The target was glucokinase from Burkholderiales, possibly a single domain of the enzyme.

Target sequence: MSLPPFESPRLLADIGGTYARFTLEMAPGEFLHTRSLKCAEHADFHAAVTAYLSGLTTLALPPIKNAAVAIANPVSGDSVRMTNYHWQFSIEAMRERLGFDHLLVVNDFT

Starting antibody Fv, numbered sequentially along each chain: VH: QVQLQETGGGLVQPGGSMKISCVTSGFTLSDYSMSWVRQSPGKGLEWVAEILKSAPRITTYYAPSVKGRFTVSRDDSQNMVYLQMNNLRAEDTGIYYCAQVDSFTNSMQYWGQGTTVTVSS VL: DIVLTQTPLTLPVSPGQRATISCRASQSIEDLFPDLFNWYQQKPGQPPKLLVHAVSELASGVPARFSGSGSGTDFTLTIHPVEPEDFATYYCQQSDPELSTFGGGTKLEIK

Predicted complex (target, then binder):
Amino acid sequence: MSLPPFESPRLLADIGGTYARFTLEMAPGEFLHTRSLKCAEHADFHAAVTAYLSGLTTLALPPIKNAAVAIANPVSGDSVRMTNYHWQFSIEAMRERLGFDHLLVVNDFT
Amino acid sequence: QVQLQETGGGLVQPGGSMKISCVTSGFTLSDYSMSWVRQSPGKGLEWVAEILKSAPRITTYYAPSVKGRFTVSRDDSQNMVYLQMNNLRAEDTGIYYCAQVDSFTNSMQYWGQGTTVTVSS
Amino acid sequence: DIVLTQTPLTLPVSPGQRATISCRASQSIEDLFPDLFNWYQQKPGQPPKLLVHAVSELASGVPARFSGSGSGTDFTLTIHPVEPEDFATYYCQQSDPELSTFGGGTKLEIK
Repeated sequence: MSLPPFESPRLLADIGGTYARFTLEMAPGEFLHTRSLKCAEHADFHAAVTAYLSGLTTLALPPIKNAAVAIANPVSGDSVRMTNYHWQFSIEAMRERLGFDHLLVVNDFT
Repeated sequence: QVQLQETGGGLVQPGGSMKISCVTSGFTLSDYSMSWVRQSPGKGLEWVAEILKSAPRITTYYAPSVKGRFTVSRDDSQNMVYLQMNNLRAEDTGIYYCAQVDSFTNSMQYWGQGTTVTVSS
Repeated sequence: DIVLTQTPLTLPVSPGQRATISCRASQSIEDLFPDLFNWYQQKPGQPPKLLVHAVSELASGVPARFSGSGSGTDFTLTIHPVEPEDFATYYCQQSDPELSTFGGGTKLEIK
């Protein structure tokens, strides 16, 4: 059997008090292109993700289809609210807006 | 062409106040966070303050050595960034640079030529 | 606060040789922020110029003879081969979320 395909890199995000940190998992356990974007510089989560991906366009990466996001706030159903920046979104709506096949949002304490 | 020009430096007595300015052109100032960095022969480069690009409210950061004495501000419609310096000390003497901060890299990609502030009796 | 200690203070080299400049952080720059480490070049009478960001990524227009590396507390800037225009002072910077700091500088001098 051939190696399991990573059909595309996975976007990983950790949203803290000051920074949204993004990285790509290029293959299982291989993490590259880490960037720390200041949350206060972006209107919402979509803007921050878009800024990260736009900053990497010169790398000619395959399309990003899957993402996992860790946040410090409780996740209740499909709704996410990050009180420090007044960022809020529907997970399903955000997944569609970003063009991802999967968007997982988890609390840091899970 | 990105240009940054600092103005307003000069001689000031200890305990005095001074406001310096950064005139910007060649980019949309509201799209960028801006930083002040000073330089002295004895201390090299020292980060002083940063003011973030637009958000519903203004976010600023200060080095501990200047916090409470210095205020960074911006007027994006006039392409201006300011540094108000109060209760000045001899240790504040140096060349003051403004710099455009790149939000993706958190680095100072364009710098002005600097303006000299001298705090001396 | 994080103190960055650069060594050596002065580095004499001849053109064509390798120069290695070290920057040590007083505490580990957290793994969460590996991209918050930069290098700048400054020539007399000029402002600093960005050389390297995110530890190892060259700024636009910077020649490939420059390279950055490091992690944790230990970071290096390497120039190979040194060219005449590279004689200048080099500063490291950590751009931590709320407090940025610079190293004390390393002056690269002709031997």

All structures, and all gains, losses or ties in binding, were computed rather than measured.

## Candidate 1

Heavy-chain Ser33Lys was combined with light-chain Asp35Trp. The serine had hydrogen-bonded to target Glu41, while the aspartate lay along target Thr34, Arg35 and Ser36, hydrogen-bonding to the backbone and side chain of Ser36. Relative to the starting design, the pair made a far poorer predicted binder and was discarded. No reliable binding arrangement emerged, perhaps because larger side chains could not fit these polar sites.

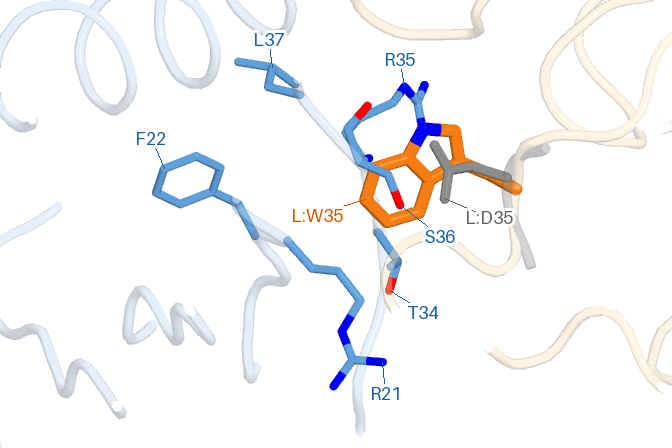
Light-chain Asp35Trp overlaid on the earlier pose near target Arg21 and Thr34 to Leu37, with the old side chain gray, the new one orange and target residues blue. Only one of the repeated predictions is pictured each time, with dashes for its possible hydrogen bonds; some don't hold up in repeat predictions, and the text doesn't count them.

## Candidate 2

Light-chain Pro34Ser replaced a CDR-L1 proline resting against target Thr34. The substitution was predicted to spare affinity and was not adopted. Serine only grazed Thr34, suggesting that this loop contact contributed little.

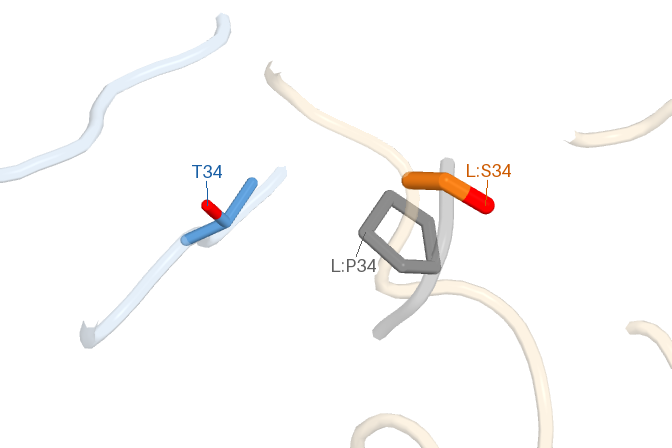
Light-chain Pro34Ser beside target Thr34.

## Candidate 3

Light-chain Ser95Glu altered a CDR-L3 serine that brushed target Tyr19. It was predicted to strengthen binding, and this candidate became the incumbent, the design to beat. Glutamate formed a salt bridge with target Lys38, and light-chain Leu36 gained contact with Tyr19. Reaching the lysine with an opposite charge probably explained the gain.

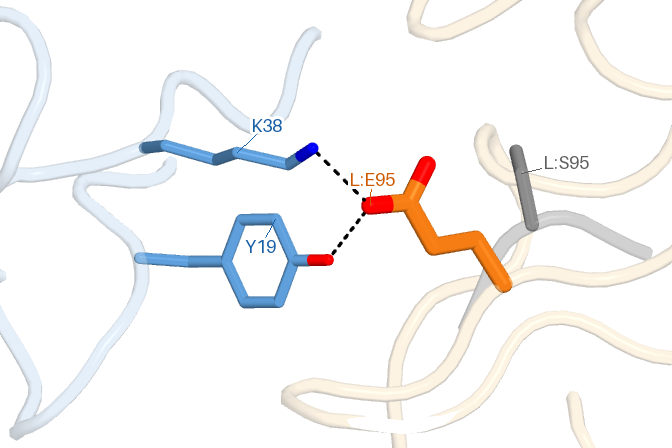
Light-chain Ser95Glu with target Tyr19 and Lys38.

## Candidate 4

Light-chain Phe33Tyr and Asp35Gly changed the ring lying against target Tyr19 and Arg21 and the aspartate bonded to target Ser36. The variant was expected to fall short of the incumbent and was dropped. Tyrosine retained only Tyr19, glycine made no lasting contact, and heavy-chain Leu52 left target Lys38. The missing hydrogen bonds were a plausible cause, although neither substitution was isolated.

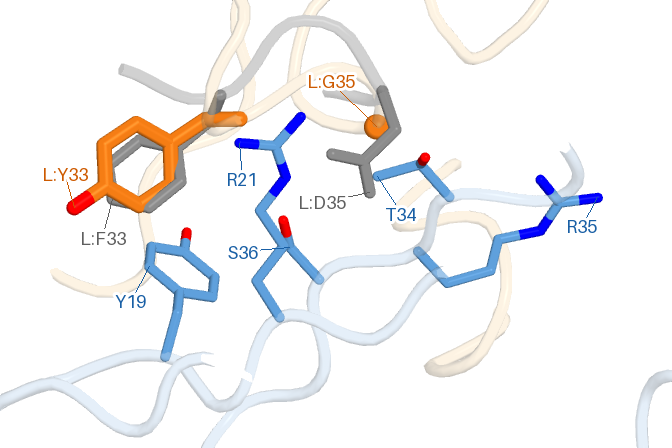
Light-chain Phe33Tyr and Asp35Gly with target Tyr19, Arg21 and Thr34 to Ser36.

## Candidate 5

Heavy-chain Thr59Ile accompanied light-chain Glu57Tyr. The threonine had skimmed target Ala40, and the CDR-L2 glutamate had formed a salt bridge with target Arg35. This candidate matched the incumbent in predicted binding and was not retained. Isoleucine remained peripheral, tyrosine hydrogen-bonded to target His33, and light-chain Asp35 paired with target Arg21. These contacts may have offset the lost salt bridge.

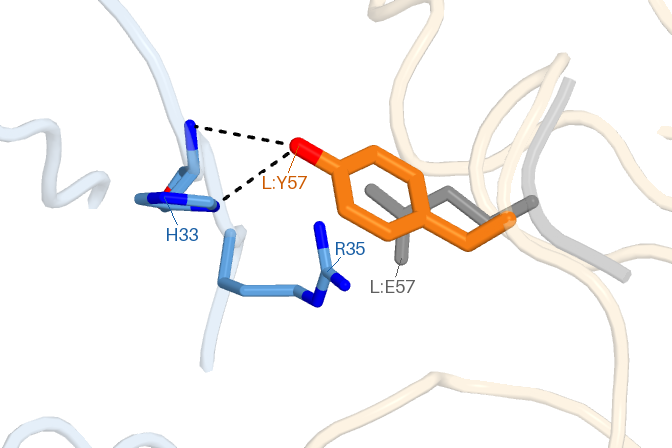
Light-chain Glu57Tyr with target His33 and Arg35.

## Candidate 6

Heavy-chain Ser103Arg replaced a CDR-H3 serine hydrogen-bonded to target Glu41. According to the prediction, the variant bound worse, so the incumbent stood. Despite its complementary charge, arginine did not pair with Glu41 and only brushed target Leu37. The site apparently suited a short hydrogen-bond donor.

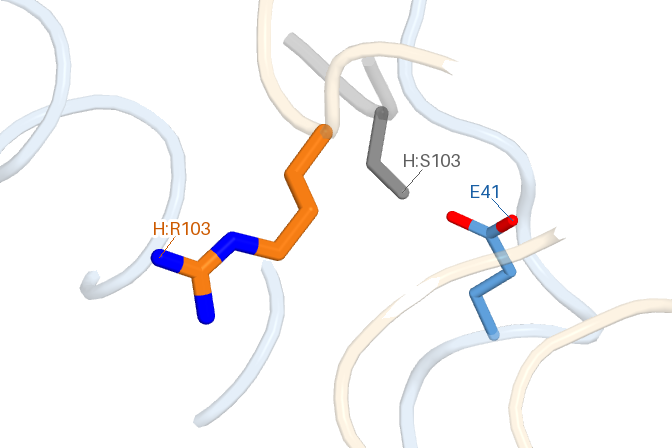
Heavy-chain Ser103Arg near target Glu41.

## Candidate 7

Heavy-chain Leu52Tyr was paired with light-chain Pro97Val. The leucine had rested against target Lys38 and Glu41, and the proline against target Thr18 and Tyr19. The pair yielded an equivalent predicted binder and was not kept. Both replacements preserved those contacts. Tyrosine added target Ala40, while valine reached Lys38 and made a backbone hydrogen bond to Tyr19. The contacts did not explain the absence of a gain.

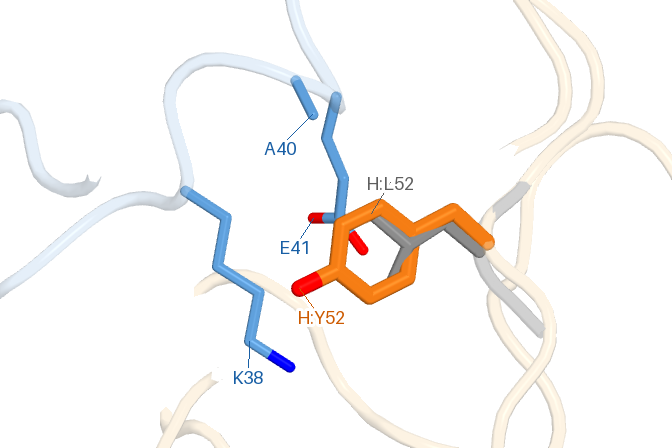
Heavy-chain Leu52Tyr with target Lys38, Ala40 and Glu41.

## Candidate 8

Light-chain Ile29Arg and Glu98Asn changed residues in CDR-L1 and CDR-L3 that had no persistent contact with the target. Together they boosted predicted affinity, and both were carried forward. Arginine stayed clear of the target and asparagine merely grazed target Thr18. Direct contacts therefore did not account for the gain, and neither substitution could be credited alone.

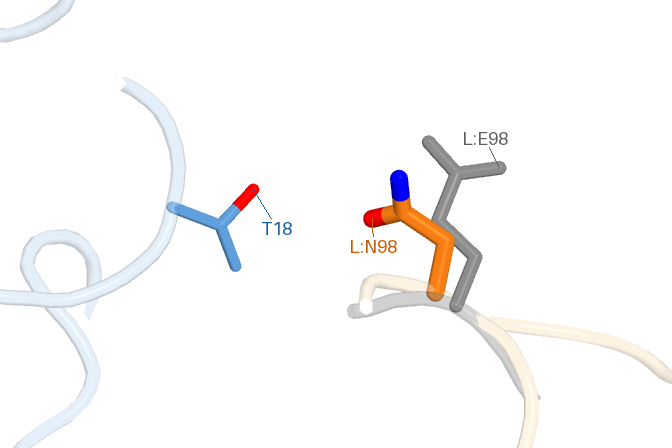
Light-chain Glu98Asn near target Thr18.

## Candidate 9

Light-chain Asn98Arg replaced the new asparagine at the edge of target Thr18. It was predicted to leave binding essentially unchanged, and asparagine stayed. Arginine touched Thr18 just as lightly, while light-chain Glu95 lost a hydrogen bond to target Tyr19. Position 98 seemed to accept either side chain.

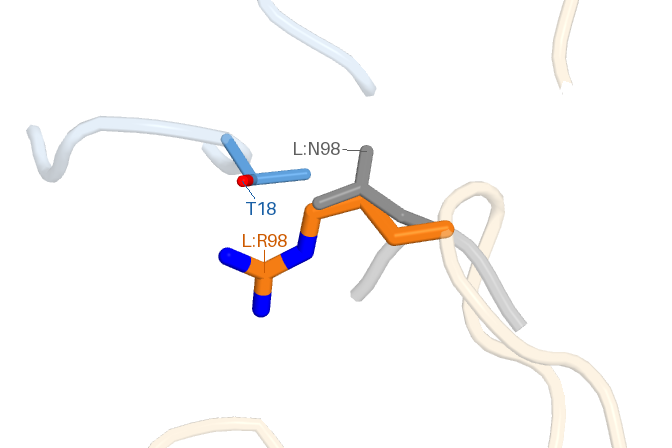
Light-chain Asn98Arg near target Thr18.

## Candidate 10

Light-chain Glu95Asp and Pro97Asp altered the glutamate bonded to target Tyr19 and Lys38 and the proline resting on Tyr19. The variant was expected to equal the incumbent and was not adopted. The shorter acid at 95 kept both interactions, while the aspartate at 97 hydrogen-bonded to target Thr18 and, through its backbone, to Tyr19. Heavy-chain Leu52 lost contact with Lys38, so gains and losses may have balanced.

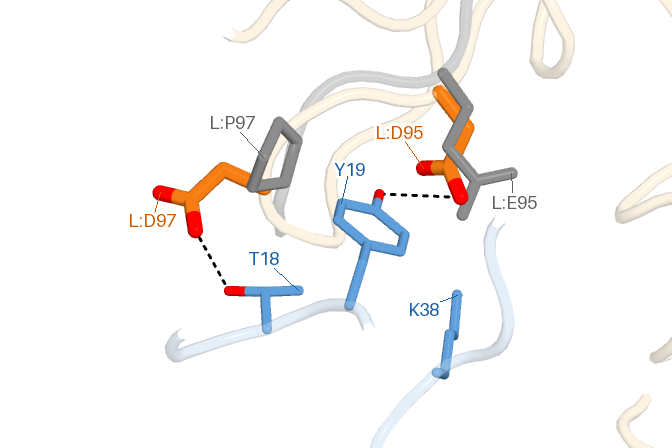
Light-chain Glu95Asp and Pro97Asp with target Thr18, Tyr19 and Lys38.

## Candidate 11

Heavy-chain Pro56Tyr was combined with light-chain Pro97Asp. The CDR-H2 proline had lain against target Glu41, His42 and Ala43, and the CDR-L3 proline against target Tyr19. This candidate outperformed the incumbent in predicted binding and replaced it. Tyrosine made no lasting target contact. The aspartate again bonded to target Thr18 and Tyr19, and light-chain Asn98 gained a backbone hydrogen bond to Tyr19. This network may have helped, but Pro97Asp had brought no net gain alongside Glu95Asp, so the credit remained shared.

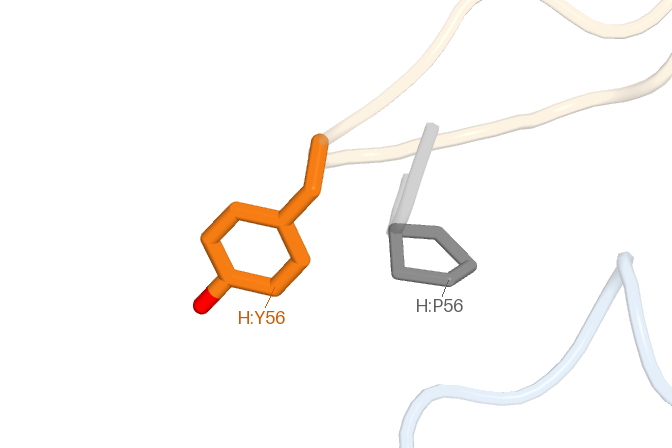
Heavy-chain Pro56Tyr, with the earlier binder overlaid on the new pose and no target residue near enough to draw.

## Candidate 12

Heavy-chain Asp31Gln changed a CDR-H1 residue that did not engage the target. According to the prediction, the variant bound no differently, and it was set aside. Glutamine also stayed out of contact, which probably explained the tie, although heavy-chain Tyr56 now touched target His86.

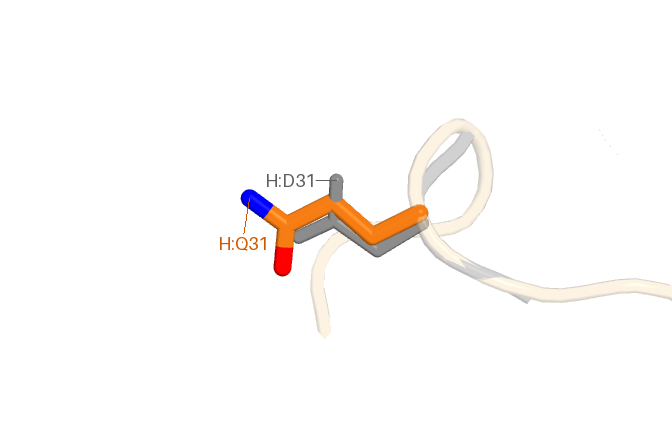
Heavy-chain Asp31Gln, with no target residue near enough to draw.

## Candidate 13

Light-chain Asp35Asn removed the charge from the residue that now paired with target Arg21, lay along Thr34 and Arg35, and hydrogen-bonded to Ser36. It made a poorer predicted binder and was rejected. Asparagine held none of these contacts. Light-chain Phe33 shifted from target Tyr19 to Ala13, and light-chain Arg29 approached the similarly charged Arg21. Because size hardly changed, the carboxylate appeared important for positioning CDR-L1.

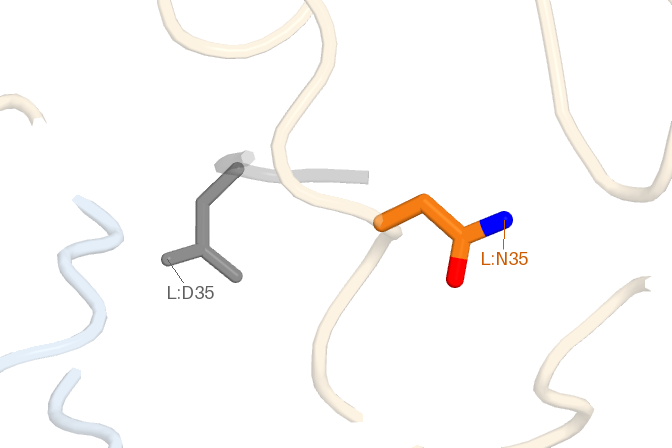
Light-chain Asp35Asn, with the earlier binder overlaid on the new pose and no target residue near enough to draw.

## Candidate 14

Heavy-chain Phe104Glu and Asn106Tyr both altered CDR-H3. The phenylalanine had nestled against target Arg35 and the helical residues Tyr52, Gly55 and Leu56, while the asparagine bonded to the backbone of target Ser36. The pair severely compromised predicted affinity and was discarded. Glutamate formed a salt bridge with Arg35 but abandoned the helix, and tyrosine bonded to target Glu41 and the Lys38 backbone. The heavy-chain Ser103 bond to Glu41 and the light-chain Asp35 bridge to target Arg21 disappeared. The new polar contacts probably could not replace these interactions and the hydrophobic packing.

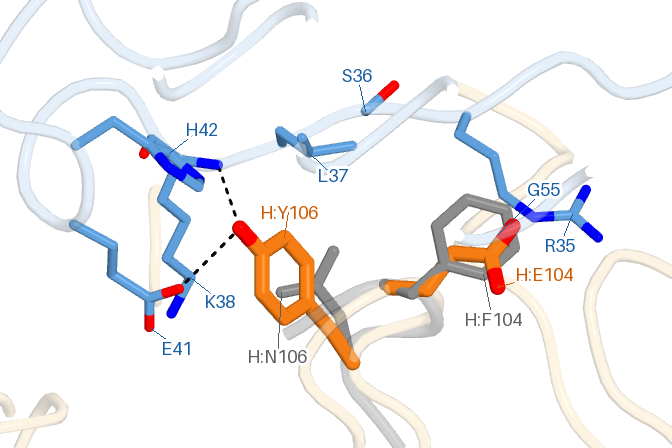
Heavy-chain Phe104Glu and Asn106Tyr with target Arg35 to Lys38, Glu41, His42 and Gly55.

## Candidate 15

Heavy-chain Leu52Lys accompanied light-chain Asp35Glu. The leucine had contacted target Lys38, Ala40 and Glu41, and the aspartate had bonded to target Arg21 and Ser36. The pair was predicted to weaken binding and was not kept. Lysine paired with Glu41 but sat near the positive Lys38, and heavy-chain Ser103 lost its bond to Glu41. Glutamate retained the Arg21 bridge but missed the Ser36 backbone. Charge repulsion, the longer acid or both may have been responsible.

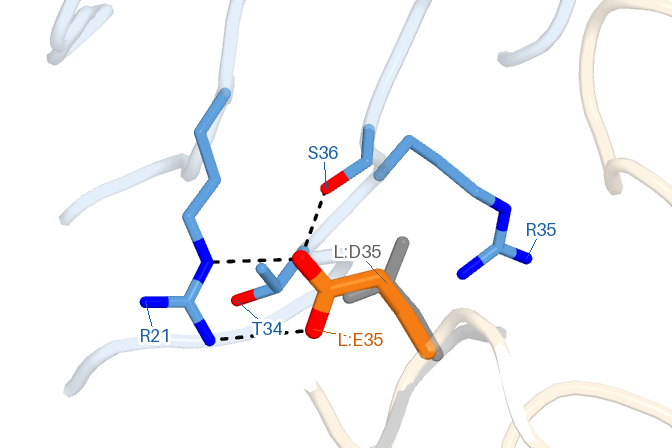
Light-chain Asp35Glu with target Arg21 and Thr34 to Ser36.

## Candidate 16

Light-chain Phe33Trp and Leu36Pro changed residues that both touched target Tyr19, the former also contacting target Arg21 and the latter target Ser36. The variant was expected to fall short of the incumbent and was dropped. Tryptophan spread across target Ala13, Asp14, Arg21 to Thr23 and Thr34, while proline kept only Ser36. Neither touched Tyr19, and light-chain Asp35 lost its Arg21 bridge, suggesting that CDR-L1 had been displaced.

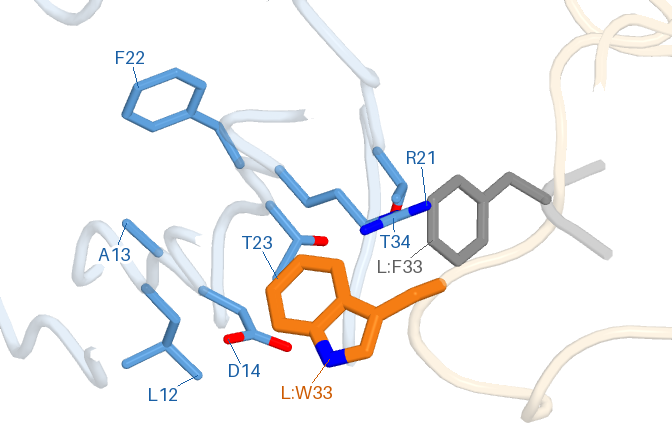
Light-chain Phe33Trp near target Leu12 to Asp14, Arg21 to Thr23 and Thr34, with the earlier binder overlaid on the new pose.

## Candidate 17

Heavy-chain Asn106Glu and light-chain Glu57Leu replaced the partners of the target Ser36 backbone and target Arg35, respectively. This candidate underperformed the incumbent in predicted binding and was rejected. The new glutamate lay against target Lys38 but close to the negative Glu41, which lost its bond to heavy-chain Ser103. Leucine only skimmed Arg35. Repulsion and lost polar contacts were likely, though inseparable, causes.

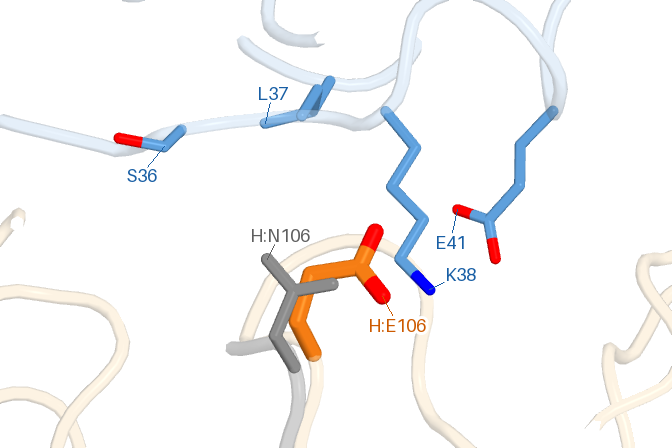
Heavy-chain Asn106Glu with target Ser36 to Lys38 and Glu41.

## Final design and target preferences

Candidate 11 was the best overall, carrying heavy-chain Pro56Tyr and light-chain Ile29Arg, Ser95Glu, Pro97Asp and Glu98Asn. It was predicted to bind far better than the starting design, with a confidently modelled interface.

Final sequence: VH: QVQLQETGGGLVQPGGSMKISCVTSGFTLSDYSMSWVRQSPGKGLEWVAEILKSAYRITTYYAPSVKGRFTVSRDDSQNMVYLQMNNLRAEDTGIYYCAQVDSFTNSMQYWGQGTTVTVSS VL: DIVLTQTPLTLPVSPGQRATISCRASQSREDLFPDLFNWYQQKPGQPPKLLVHAVSELASGVPARFSGSGSGTDFTLTIHPVEPEDFATYYCQQEDDNLSTFGGGTKLEIK

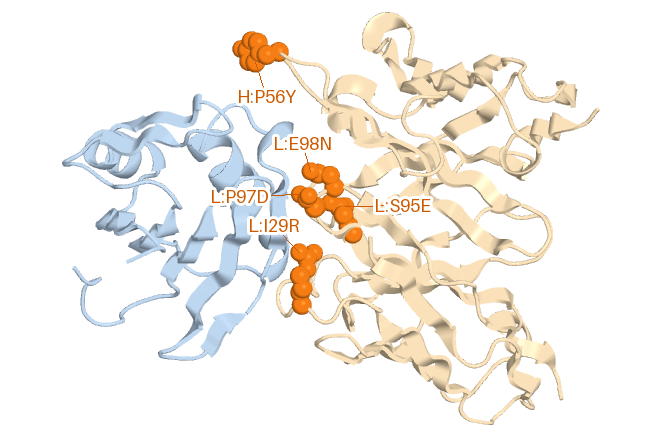
The final complex, with the target pale blue, the binder pale orange and the substituted side chains as orange spheres.

The predictions favored acids facing the target's basic strand residues: light-chain Asp35 at Arg21, where it also bonded to Ser36, and light-chain Glu95, or possibly aspartate, at Lys38 alongside heavy-chain Glu50. Light-chain Glu57 paired with target Arg35 but seemed replaceable by a hydrogen-bonding tyrosine. Target Glu41 was served by the short hydroxyl side chains of heavy-chain Ser33 and Ser103, and the target Ser36 backbone by heavy-chain Asn106. Light-chain Asp97 and Asn98 supplied hydrogen bonds around target Thr18 and Tyr19.

The favored design also retained hydrophobic packing, with heavy-chain Phe104 against the target's Tyr52 to Leu56 helix, heavy-chain Leu52 across target Lys38 and Glu41, and light-chain Phe33 and Leu36 at target Tyr19. Support for these came only from paired substitutions.

The predictions argued most directly against neutralizing light-chain Asp35 or placing arginine at heavy-chain position 103. Paired substitutions further cautioned against any other replacement of that aspartate, trading the heavy-chain Phe104 ring for a charge, and adding charges between target Lys38 and Glu41, where attraction to one risked repulsion from the other.